# Editing a minibinder against a YdhG-like domain

The target is a YdhG-like domain-containing protein from Actinomycetota.

Target sequence: MAEKTAGLSNDEREAVKQRAAELRAQEKAGKSRAAGEKAVREAIAAMPDDDRVLAEGIDRIVSDVAPHLMPKTWYGFPAYADDAGKIVVFFKAASKFTTRYATLGFEEAAQLDDGDLWVTSFAIISLTPETERTIAQHIRKAAGRE

Starting minibinder: SEEDDELLRELLEILARFVDRADPGDRQAISRIRDAAFFADRVGQSGRSEAVRRAARRLGEIARRHRDDPAGFLREARELFREERERRRRQ

Predicted structure:
């Protein structure tokens, strides 16, 4: 042990474990869409009730407005990727980071570019008809429909 | 620790498989591998083993060097992982 490099911190160790597991699942899911769907369902099912309700809603919206996106997990989060496997949109449960809101995030592959400034994430408290419409519009655009 | 080094080596082995199977014409697949290579570089610097730190850093450097050259990226990454497998075998 004795070196200045003391190994991984607890956070780093957890991140590496999660990333390795996700890459293994992606390796397998590259052969089947169903495997990615199962991984997402399992990740959502493991969430506390408040987070799970939101994640289920997001999953429904993605299936409705961007069905071509491939479900997968990403750092333990439900995520939805383009046909090249780049994450477009993901959901971070509030409980995962002990925050007061869940996050709907968009990665670099999301086609949300709009001049010099555009949205890359939302905080979600609840899904109302109004917030669902806004979320659907952004997911549709992010997935390359608009 | 020894566990941390094993975990990092496992991550690198998974990446080696992705690199071996990737098609240079599939630019989005290359992009995914490049993102994972940058992650491995960042966390690998916390590794105790010089071999792990070197491999992770080399992979990150290769990814940066070949930003617009998928074939070059895959060629050098494959060479890196081949060298690493041979080095481990000779121990």
């Amino acid at each position: 042990m004795a070196e200045k490099t003391a190994g991984l911190s607890n956070d780093e160790r957890e991140a590496v474990k999660q990333r390795a597991a996700e890459l293994r699942a992606q390796e397998k899911a590259g052969k089947s869409r169903a495997a990615g769907e199962k991984a997402v369902r399992e990740a959502i099912a493991a969430m506390p009730d408040d987070d799970r309700v939101l994640a289920e809603g997001i999953d429904r919206i993605v299936s409705d407005v961007a069905p071509h996106l491939m479900p997968k997990t990403w750092y333990g989060f439900p995520a939805y990727a383009d046909d090249a496997g780049k994450i477009v949109v993901f959901f971070k449960a509030a409980s995962k980071f002990t925050t007061r809101y869940a996050t709907l995030g968009f990665e670099e592959a999301a086609q949300l570019d709009d001049g010099d400034l555009w949205v890359t994430s939302f905080a979600i408290i609840s899904l109302t008809p109004e917030t669902e419409r806004t979320i659907a519009q952004h997911i549709r655009k992010a997935a390359g429909r608009e | 620790s020894e566990e941390d080094d094993e975990l990092l080596r496992e991550l690198l082995e998974i990446l080696a498989r992705f690199v071996d199977r990737a098609d240079p014409g599939d630019r989005q697949a290359i992009s995914r591998i490049r993102d994972a290579a940058f992650f491995a570089d960042r966390v690998g610097q916390s590794g105790r083993s010089e071999a792990v730190r070197r491999a992770a850093r080399r992979l990150g450097e290769i990814a940066r060097r070949h930003r617009d050259d998928p074939a070059g990226f895959l060629r050098e990454a494959r060479e890196l992982f081949r060298e690493e497998r041979e080095r481990r075998r000779r121990q």

All structures and binding outcomes described here were predicted by computer, and none was measured.

## Step 1: I14V

I14V was predicted to weaken binding. Ile14, in the binder's first helix, had rested against target Ala20, Leu23 and Arg24. Valine is one carbon shorter and might have filled that space less fully, but the variant could not be placed reliably on the target, so the cause was uncertain. The starting design remained the current lead.

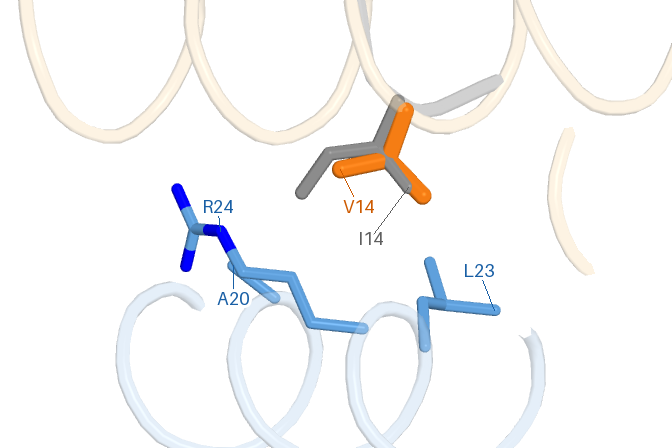
I14V laid onto the earlier design's pose near target Ala20, Leu23 and Arg24, with the old side chain gray, the new one orange and target residues blue. Only one of the repeated predictions is pictured each time, with dashes for its possible hydrogen bonds; only those that persist from model to model count as bonds in the text.

## Step 2: R48L

Predicted binding was essentially unchanged by R48L. Arg48, in a binder loop, had only grazed target Thr5, while leucine settled against target Ala6. A small nonpolar contact at the edge of the interface apparently added little, and the edit was not kept.

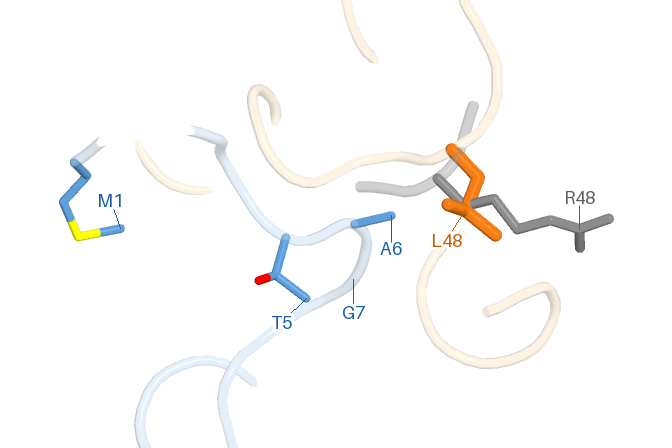
R48L near target Thr5, Ala6 and Gly7.

## Step 3: L7S+F39Y

L7S+F39Y was predicted to weaken binding and was dropped. Leu7, in the binder's first helix, had lain against target Arg13, Val16 and Lys17, and Phe39, in its second helix, against target Ala15, Val16 and Arg19. Both edits brought a hydroxyl toward the greasy surface around Val16, and serine also removed bulk. Either could have been costly, but no dependable pose emerged to show how.

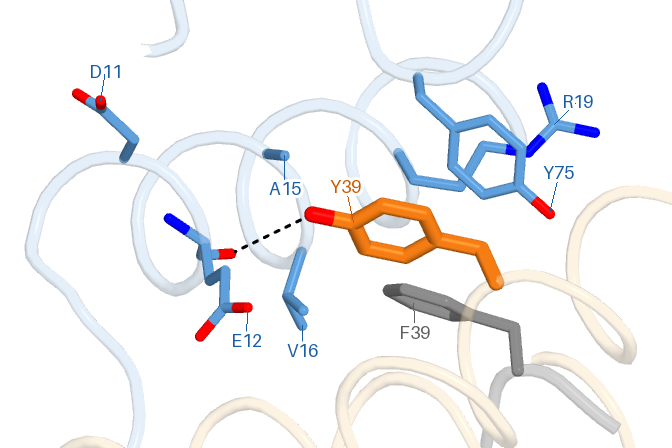
F39Y near target Ala15, Val16, Arg19 and Tyr75.

## Step 4: L7F+Q45L

A large weakening of binding was predicted for L7F+Q45L. Gln45, in the binder's second helix, had made no consistent contact with the target, whereas Leu7 sat directly against the target helix. A rigid ring may have fitted poorly there, although the paired edits and an uncertain pose left this unproven. The current lead stayed in place.

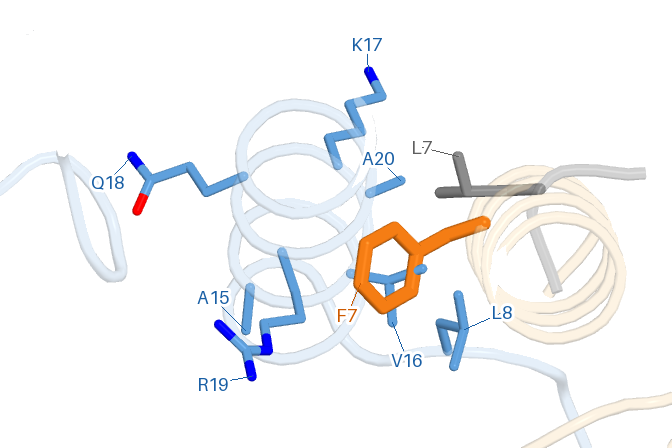
L7F laid onto the earlier design's pose near target Val16, Lys17 and Ala20.

## Step 5: Q28F+R32D

Q28F+R32D was predicted to strengthen binding and became the current lead. Both positions lie in the binder's second helix, where Gln28 had merely brushed target Ala84, and Arg32 target Lys72. Phe28 now covered target Lys31, Met70, Ala84 and Gly85. Asp32 formed a salt bridge with target Lys72 and a backbone hydrogen bond to target Arg19.

Nearby, binder Asp35 gained hydrogen bonds to target Trp74 and Tyr75, while binder Ser46 lost one to target Glu12. Reversing the charge beside a lysine made chemical sense, but the added packing could also have contributed.

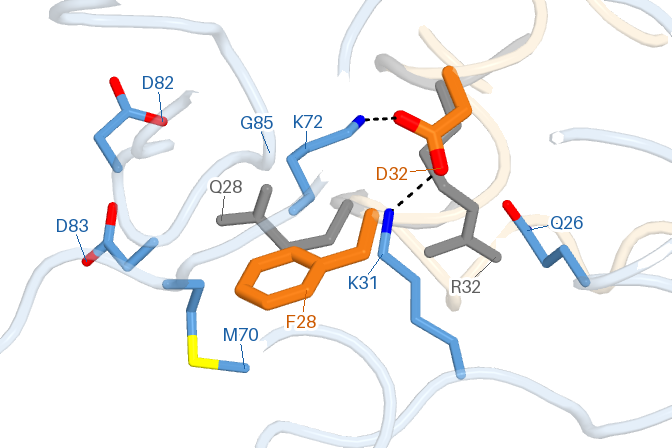
Q28F+R32D near target Lys31, Met70, Lys72 and Gly85, with the old binder laid onto the new pose.

## Step 6: R27P

R27P left predicted binding about where it was. Arg27, in the binder's second helix, had lightly touched target Asp83 and Ala84, and proline only skimmed Ala84, so there was little to lose. Binder Arg34 also came close to the like-charged target Lys86. The edit was not carried forward.

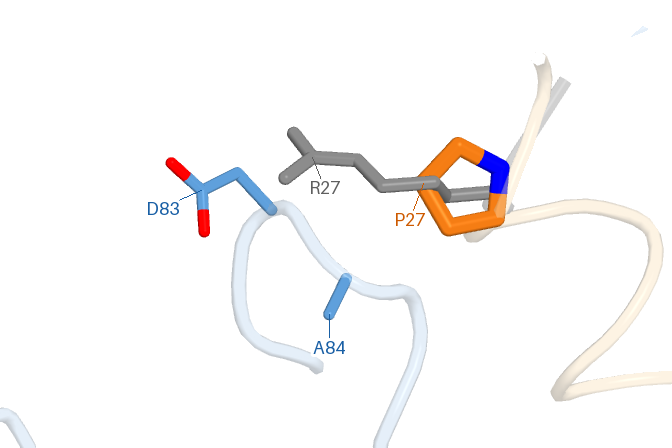
R27P near target Asp83 and Ala84.

## Step 7: F18Y+D35N

The prediction for F18Y+D35N was weaker binding. Phe18, in the binder's first helix, had leaned on target Leu23, Gln26 and Glu27, and tyrosine lost the Gln26 contact. The larger change was at binder position 35. Aspartate had made a salt bridge with target Arg19 and hydrogen bonds to target Trp74 and Tyr75, but asparagine hardly reached Trp74.

Losing that charged network was a plausible cause, though the edits were not tested separately. Binder Arg27 gained a contact with target Ala84, but the pair was discarded.

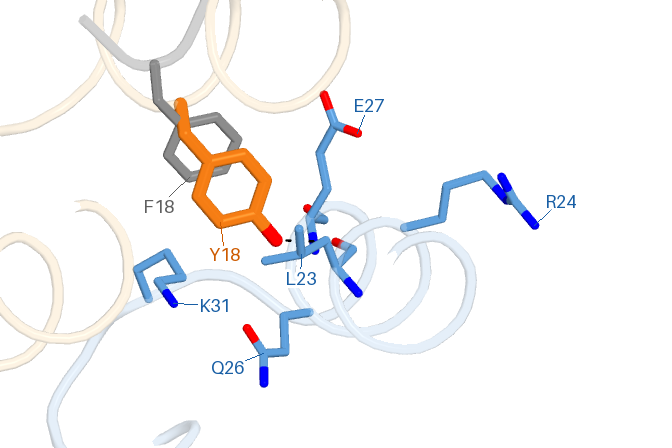
F18Y near target Leu23, Gln26 and Glu27.

## Step 8: G47I

With G47I, binding was predicted to strengthen, and this variant became the current lead. Gly47, in the loop after the binder's second helix, had scarcely met target Ala6. Isoleucine supplied a branched nonpolar side chain that nestled against target Leu8, itself in a loop.

Binder Leu8, Phe39 and Val43 lost contacts with target Leu8, Arg19 and Val16, respectively. Covering the target's leucine from this new position seemed to outweigh those losses.

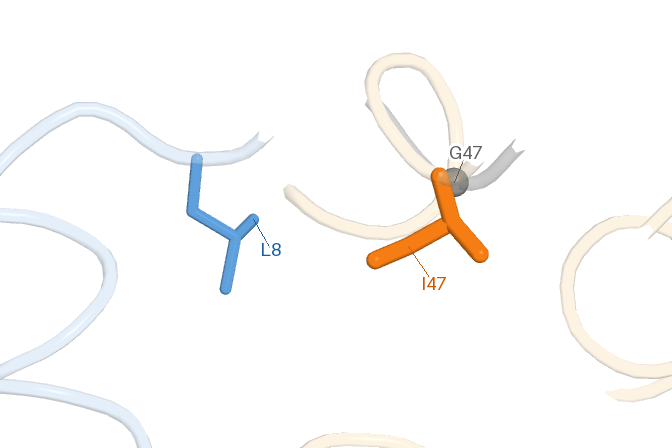
G47I beside target Leu8.

## Step 9: D4L+R67E

D4L+R67E was predicted to weaken binding, so neither edit was kept. Asp4, early in the binder's first helix, had hydrogen-bonded to the backbone of target Leu8 and formed a salt bridge with target Arg13. Leucine could do neither and simply lay against target Glu12 and Arg13. In a binder loop, Arg67 had only grazed target Glu108, and glutamate made no lasting contact.

Binder Glu3 picked up salt bridges with target Arg13 and Lys17. However, binder Ser46 lost its backbone hydrogen bond to target Gly7, and binder Val43 and Ile47 lost packing. This suggested that Asp4 had helped hold the target's loop in place.

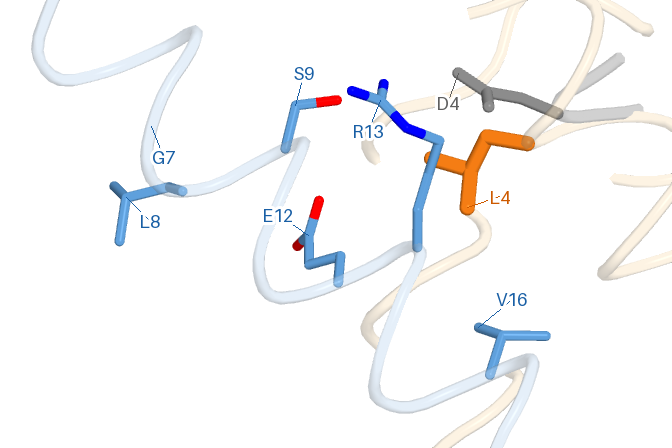
D4L near target Leu8, Glu12 and Arg13.

## Step 10: F28E+A40V

Stronger binding was predicted for F28E+A40V, which took over as the current lead. Binder Phe28 had been touching target Met70 and Gly85, whereas glutamate lay against target Lys31 and Gly85. An acidic side chain plausibly suited this lysine-bearing patch.

Position 40, in the binder's second helix, had no steady target contact as either alanine or valine, so any effect there was probably indirect. Binder Asp35 also gained packing with target Tyr75, and binder Val43 with target Leu8. Neither edit could be credited alone.

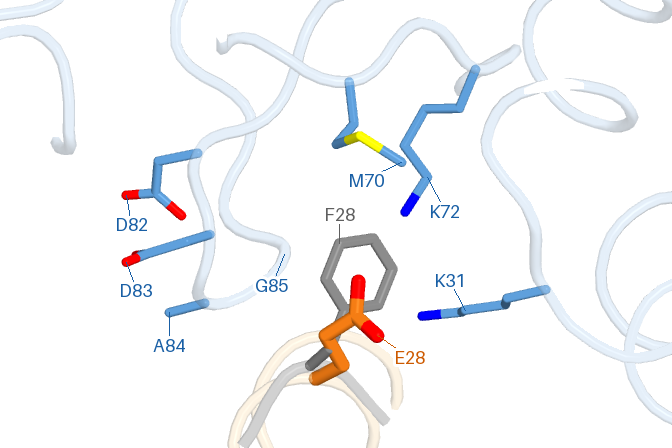
F28E near target Lys31, Met70, Lys72 and Gly85.

## Step 11: L8M

L8M made no clear difference to predicted binding. In the binder's first helix, Leu8 had only just reached target Val16, and the longer methionine made fuller contact with it. Binder Arg21 gained packing with target Glu27, and binder Asp32 a backbone hydrogen bond to target Arg19. The extra contacts did not explain the flat result, and leucine was retained.

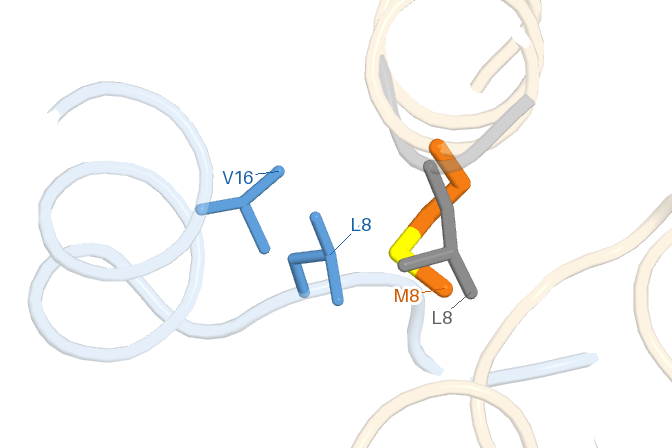
L8M near target Leu8 and Val16.

## Step 12: L11I+F39L

L11I+F39L was expected to weaken binding and was set aside. In the binder's first helix, isoleucine at position 11 touched the same target residues as leucine: Val16, Arg19 and Ala20. At binder position 39, leucine kept target Val16 and Tyr75 but traded Ala15 for Arg19. Binder Glu28 gained a salt bridge with target Lys72.

These contacts offered no obvious explanation. Losing the broad aromatic face, or moving a branch closer to the helix backbone, may have worsened the fit.

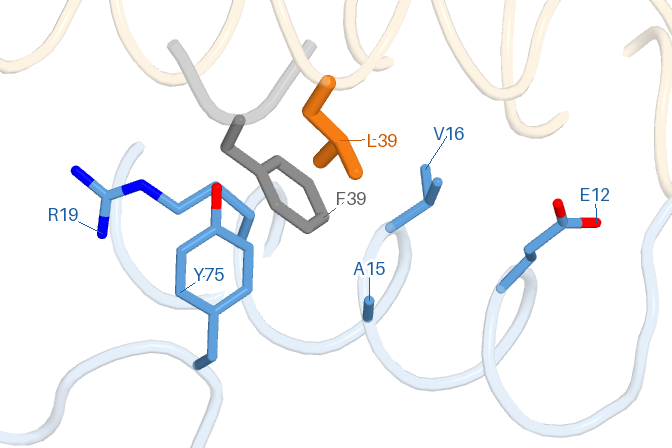
F39L near target Ala15, Val16, Arg19 and Tyr75.

## Step 13: I14V

Made on the current lead, I14V left predicted binding roughly level, unlike in step 1. Valine lost target Ala20 but kept Leu23 and Arg24. Binder Leu15 now reached target Leu23, and binder Asp26 formed a salt bridge with target Lys31. The contacts acquired since step 1 may have made the interface more tolerant of a shorter side chain. With no gain, Ile14 stayed.

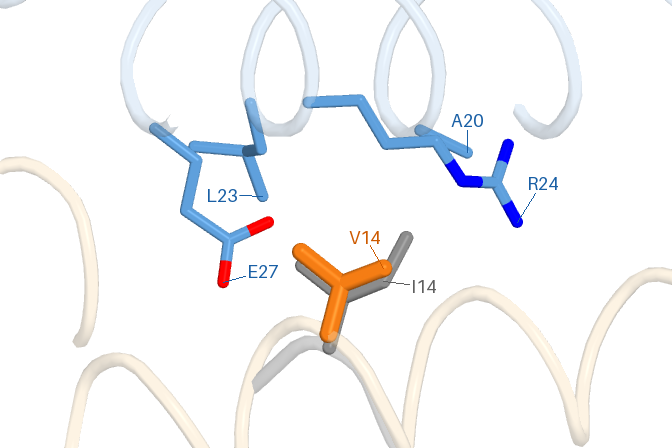
I14V near target Ala20, Leu23 and Arg24.

## Step 14: V43L

Binding was predicted to hold steady with V43L. In the binder's second helix, both valine and leucine sat against target Leu8 and Glu12, while binder Leu11 lost its contact with target Arg19. The extra carbon found no new partner, and the edit was not adopted.

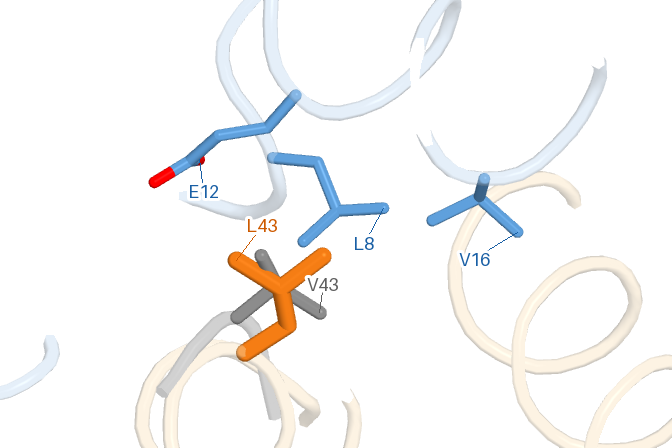
V43L near target Leu8, Glu12 and Val16.

## Step 15: S31Y

S31Y was predicted to strengthen binding and gave a new current lead. Ser31, in the binder's second helix, had made only glancing contact with the target loop at Ala84, Gly85 and Lys86. Tyrosine stretched along target Gly85, Lys86 and Ile87 and hydrogen-bonded to the backbone of Ile87. It likely suited this loop because it could both cover the surface and satisfy an exposed backbone group.

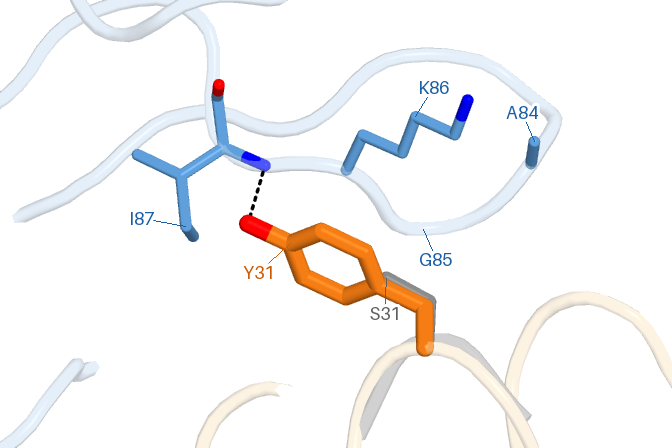
S31Y near target Gly85, Lys86 and Ile87.

## Step 16: R48K

R48K had little effect on predicted binding. The binder's arginine had brushed target Glu3, and lysine brushed target Thr5. As in step 2, this loop position seemed too peripheral to matter much, and the current lead was unchanged.

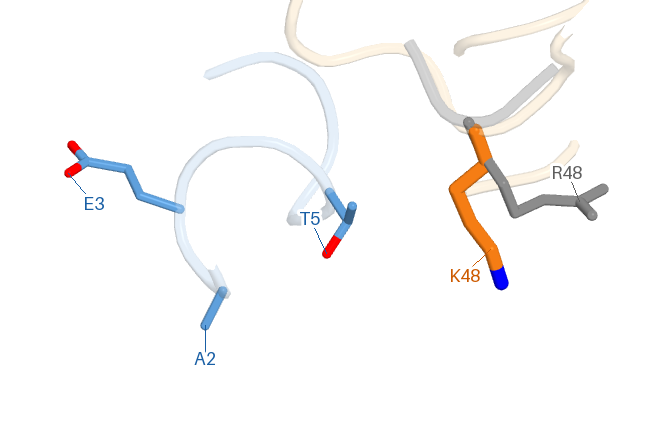
R48K near target Glu3 and Thr5.

## Step 17: L7K

On its own, L7K was predicted to weaken binding. Binder Leu7 had lain along target Arg13 and Lys17, but lysine left both and only grazed target Val16. A positive charge was probably unwelcome between two basic residues.

Further away, binder Tyr31 lost its hydrogen bond to target Ile87, binder Asp32 its salt bridge with target Arg19, and binder Val43 its contact with target Leu8. The edit was rejected.

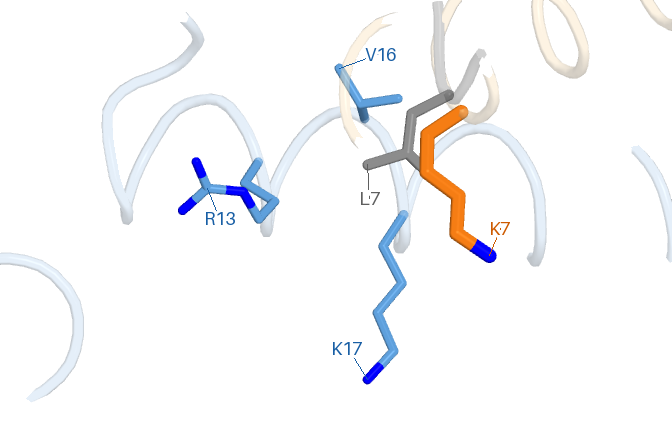
L7K near target Arg13, Val16 and Lys17.

## Step 18: I14Y

Weaker binding was predicted for I14Y, and it was not kept. Tyrosine retained target Leu23 and Arg24 and added a hydrogen bond to Arg24, while binder Leu15 reached target Leu23. However, the contact with target Ala20 disappeared, as did the hydrogen bond from binder Tyr31 to target Ile87. Valine had lost Ala20 without a clear penalty in step 13, so the ring's bulk, perhaps by shifting the binder, was the likelier problem.

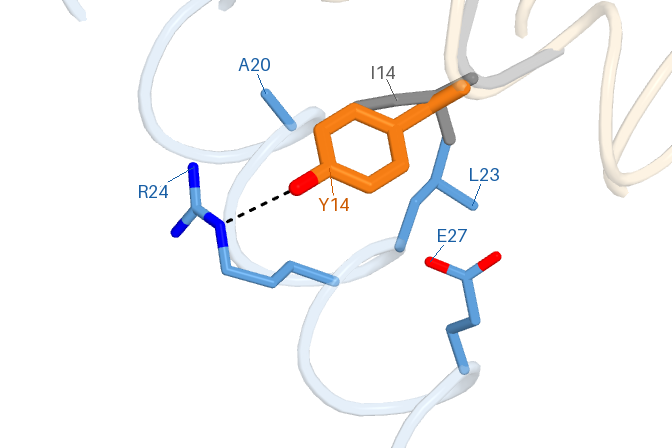
I14Y near target Ala20, Leu23 and Arg24.

## The best design and what the target favors

The best design came from step 15. It carried Q28E+S31Y+R32D+A40V+G47I and was predicted to bind far more strongly than the starting design, with a confidently modelled interface.

Final minibinder: SEEDDELLRELLEILARFVDRADPGDREAIYDIRDAAFFVDRVGQSIRSEAVRRAARRLGEIARRHRDDPAGFLREARELFREERERRRRQ

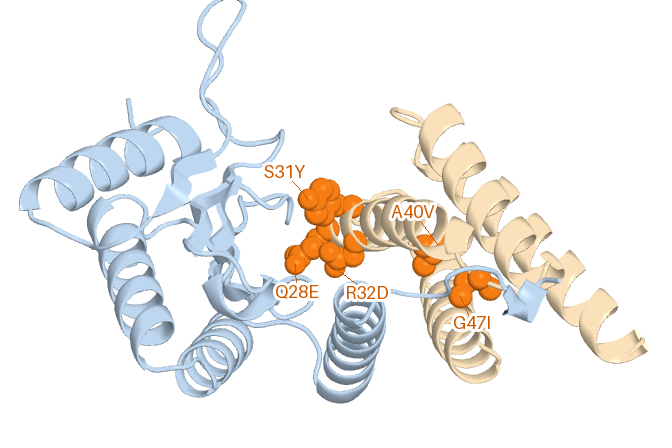
The final complex, with the target pale blue, the binder pale orange and side chains that differ from the start shown as orange spheres.

The predictions favored a nonpolar core along the target helix from Ala15 to Leu23, supplied by binder Leu7, Leu8, Leu11, Ile14, Phe18 and Phe39. Binder Val43 and Ile47 extended this cover to target Leu8. Salt bridges bordered the core, linking binder Asp4 to target Arg13, binder Glu10 to target Arg24, and binder Arg17 and Arg21 to target Glu27. Binder Asp4 and Ser46 also held the backbone of the target loop at Gly7 and Leu8.

Along the binder's second helix, the predictions favored acidic side chains facing the target's basic patch. Binder Glu28 paired with target Lys31, and binder Asp32 with target Arg19, Lys31 and Lys72, while binder Asp35 hydrogen-bonded to target Trp74 and Tyr75. A tyrosine at binder position 31 gave both packing and a backbone hydrogen bond at the target's Gly85 to Ile87 loop.

The predictions argued most directly against a positive charge at binder position 7 and a bulky ring at position 14. On the less certain evidence of paired edits, they also discouraged serine or phenylalanine at position 7, removing the acids at positions 4 and 35, and replacing Phe39. The edits tried at binder positions 8, 27, 43 and 48 brought no clear predicted benefit.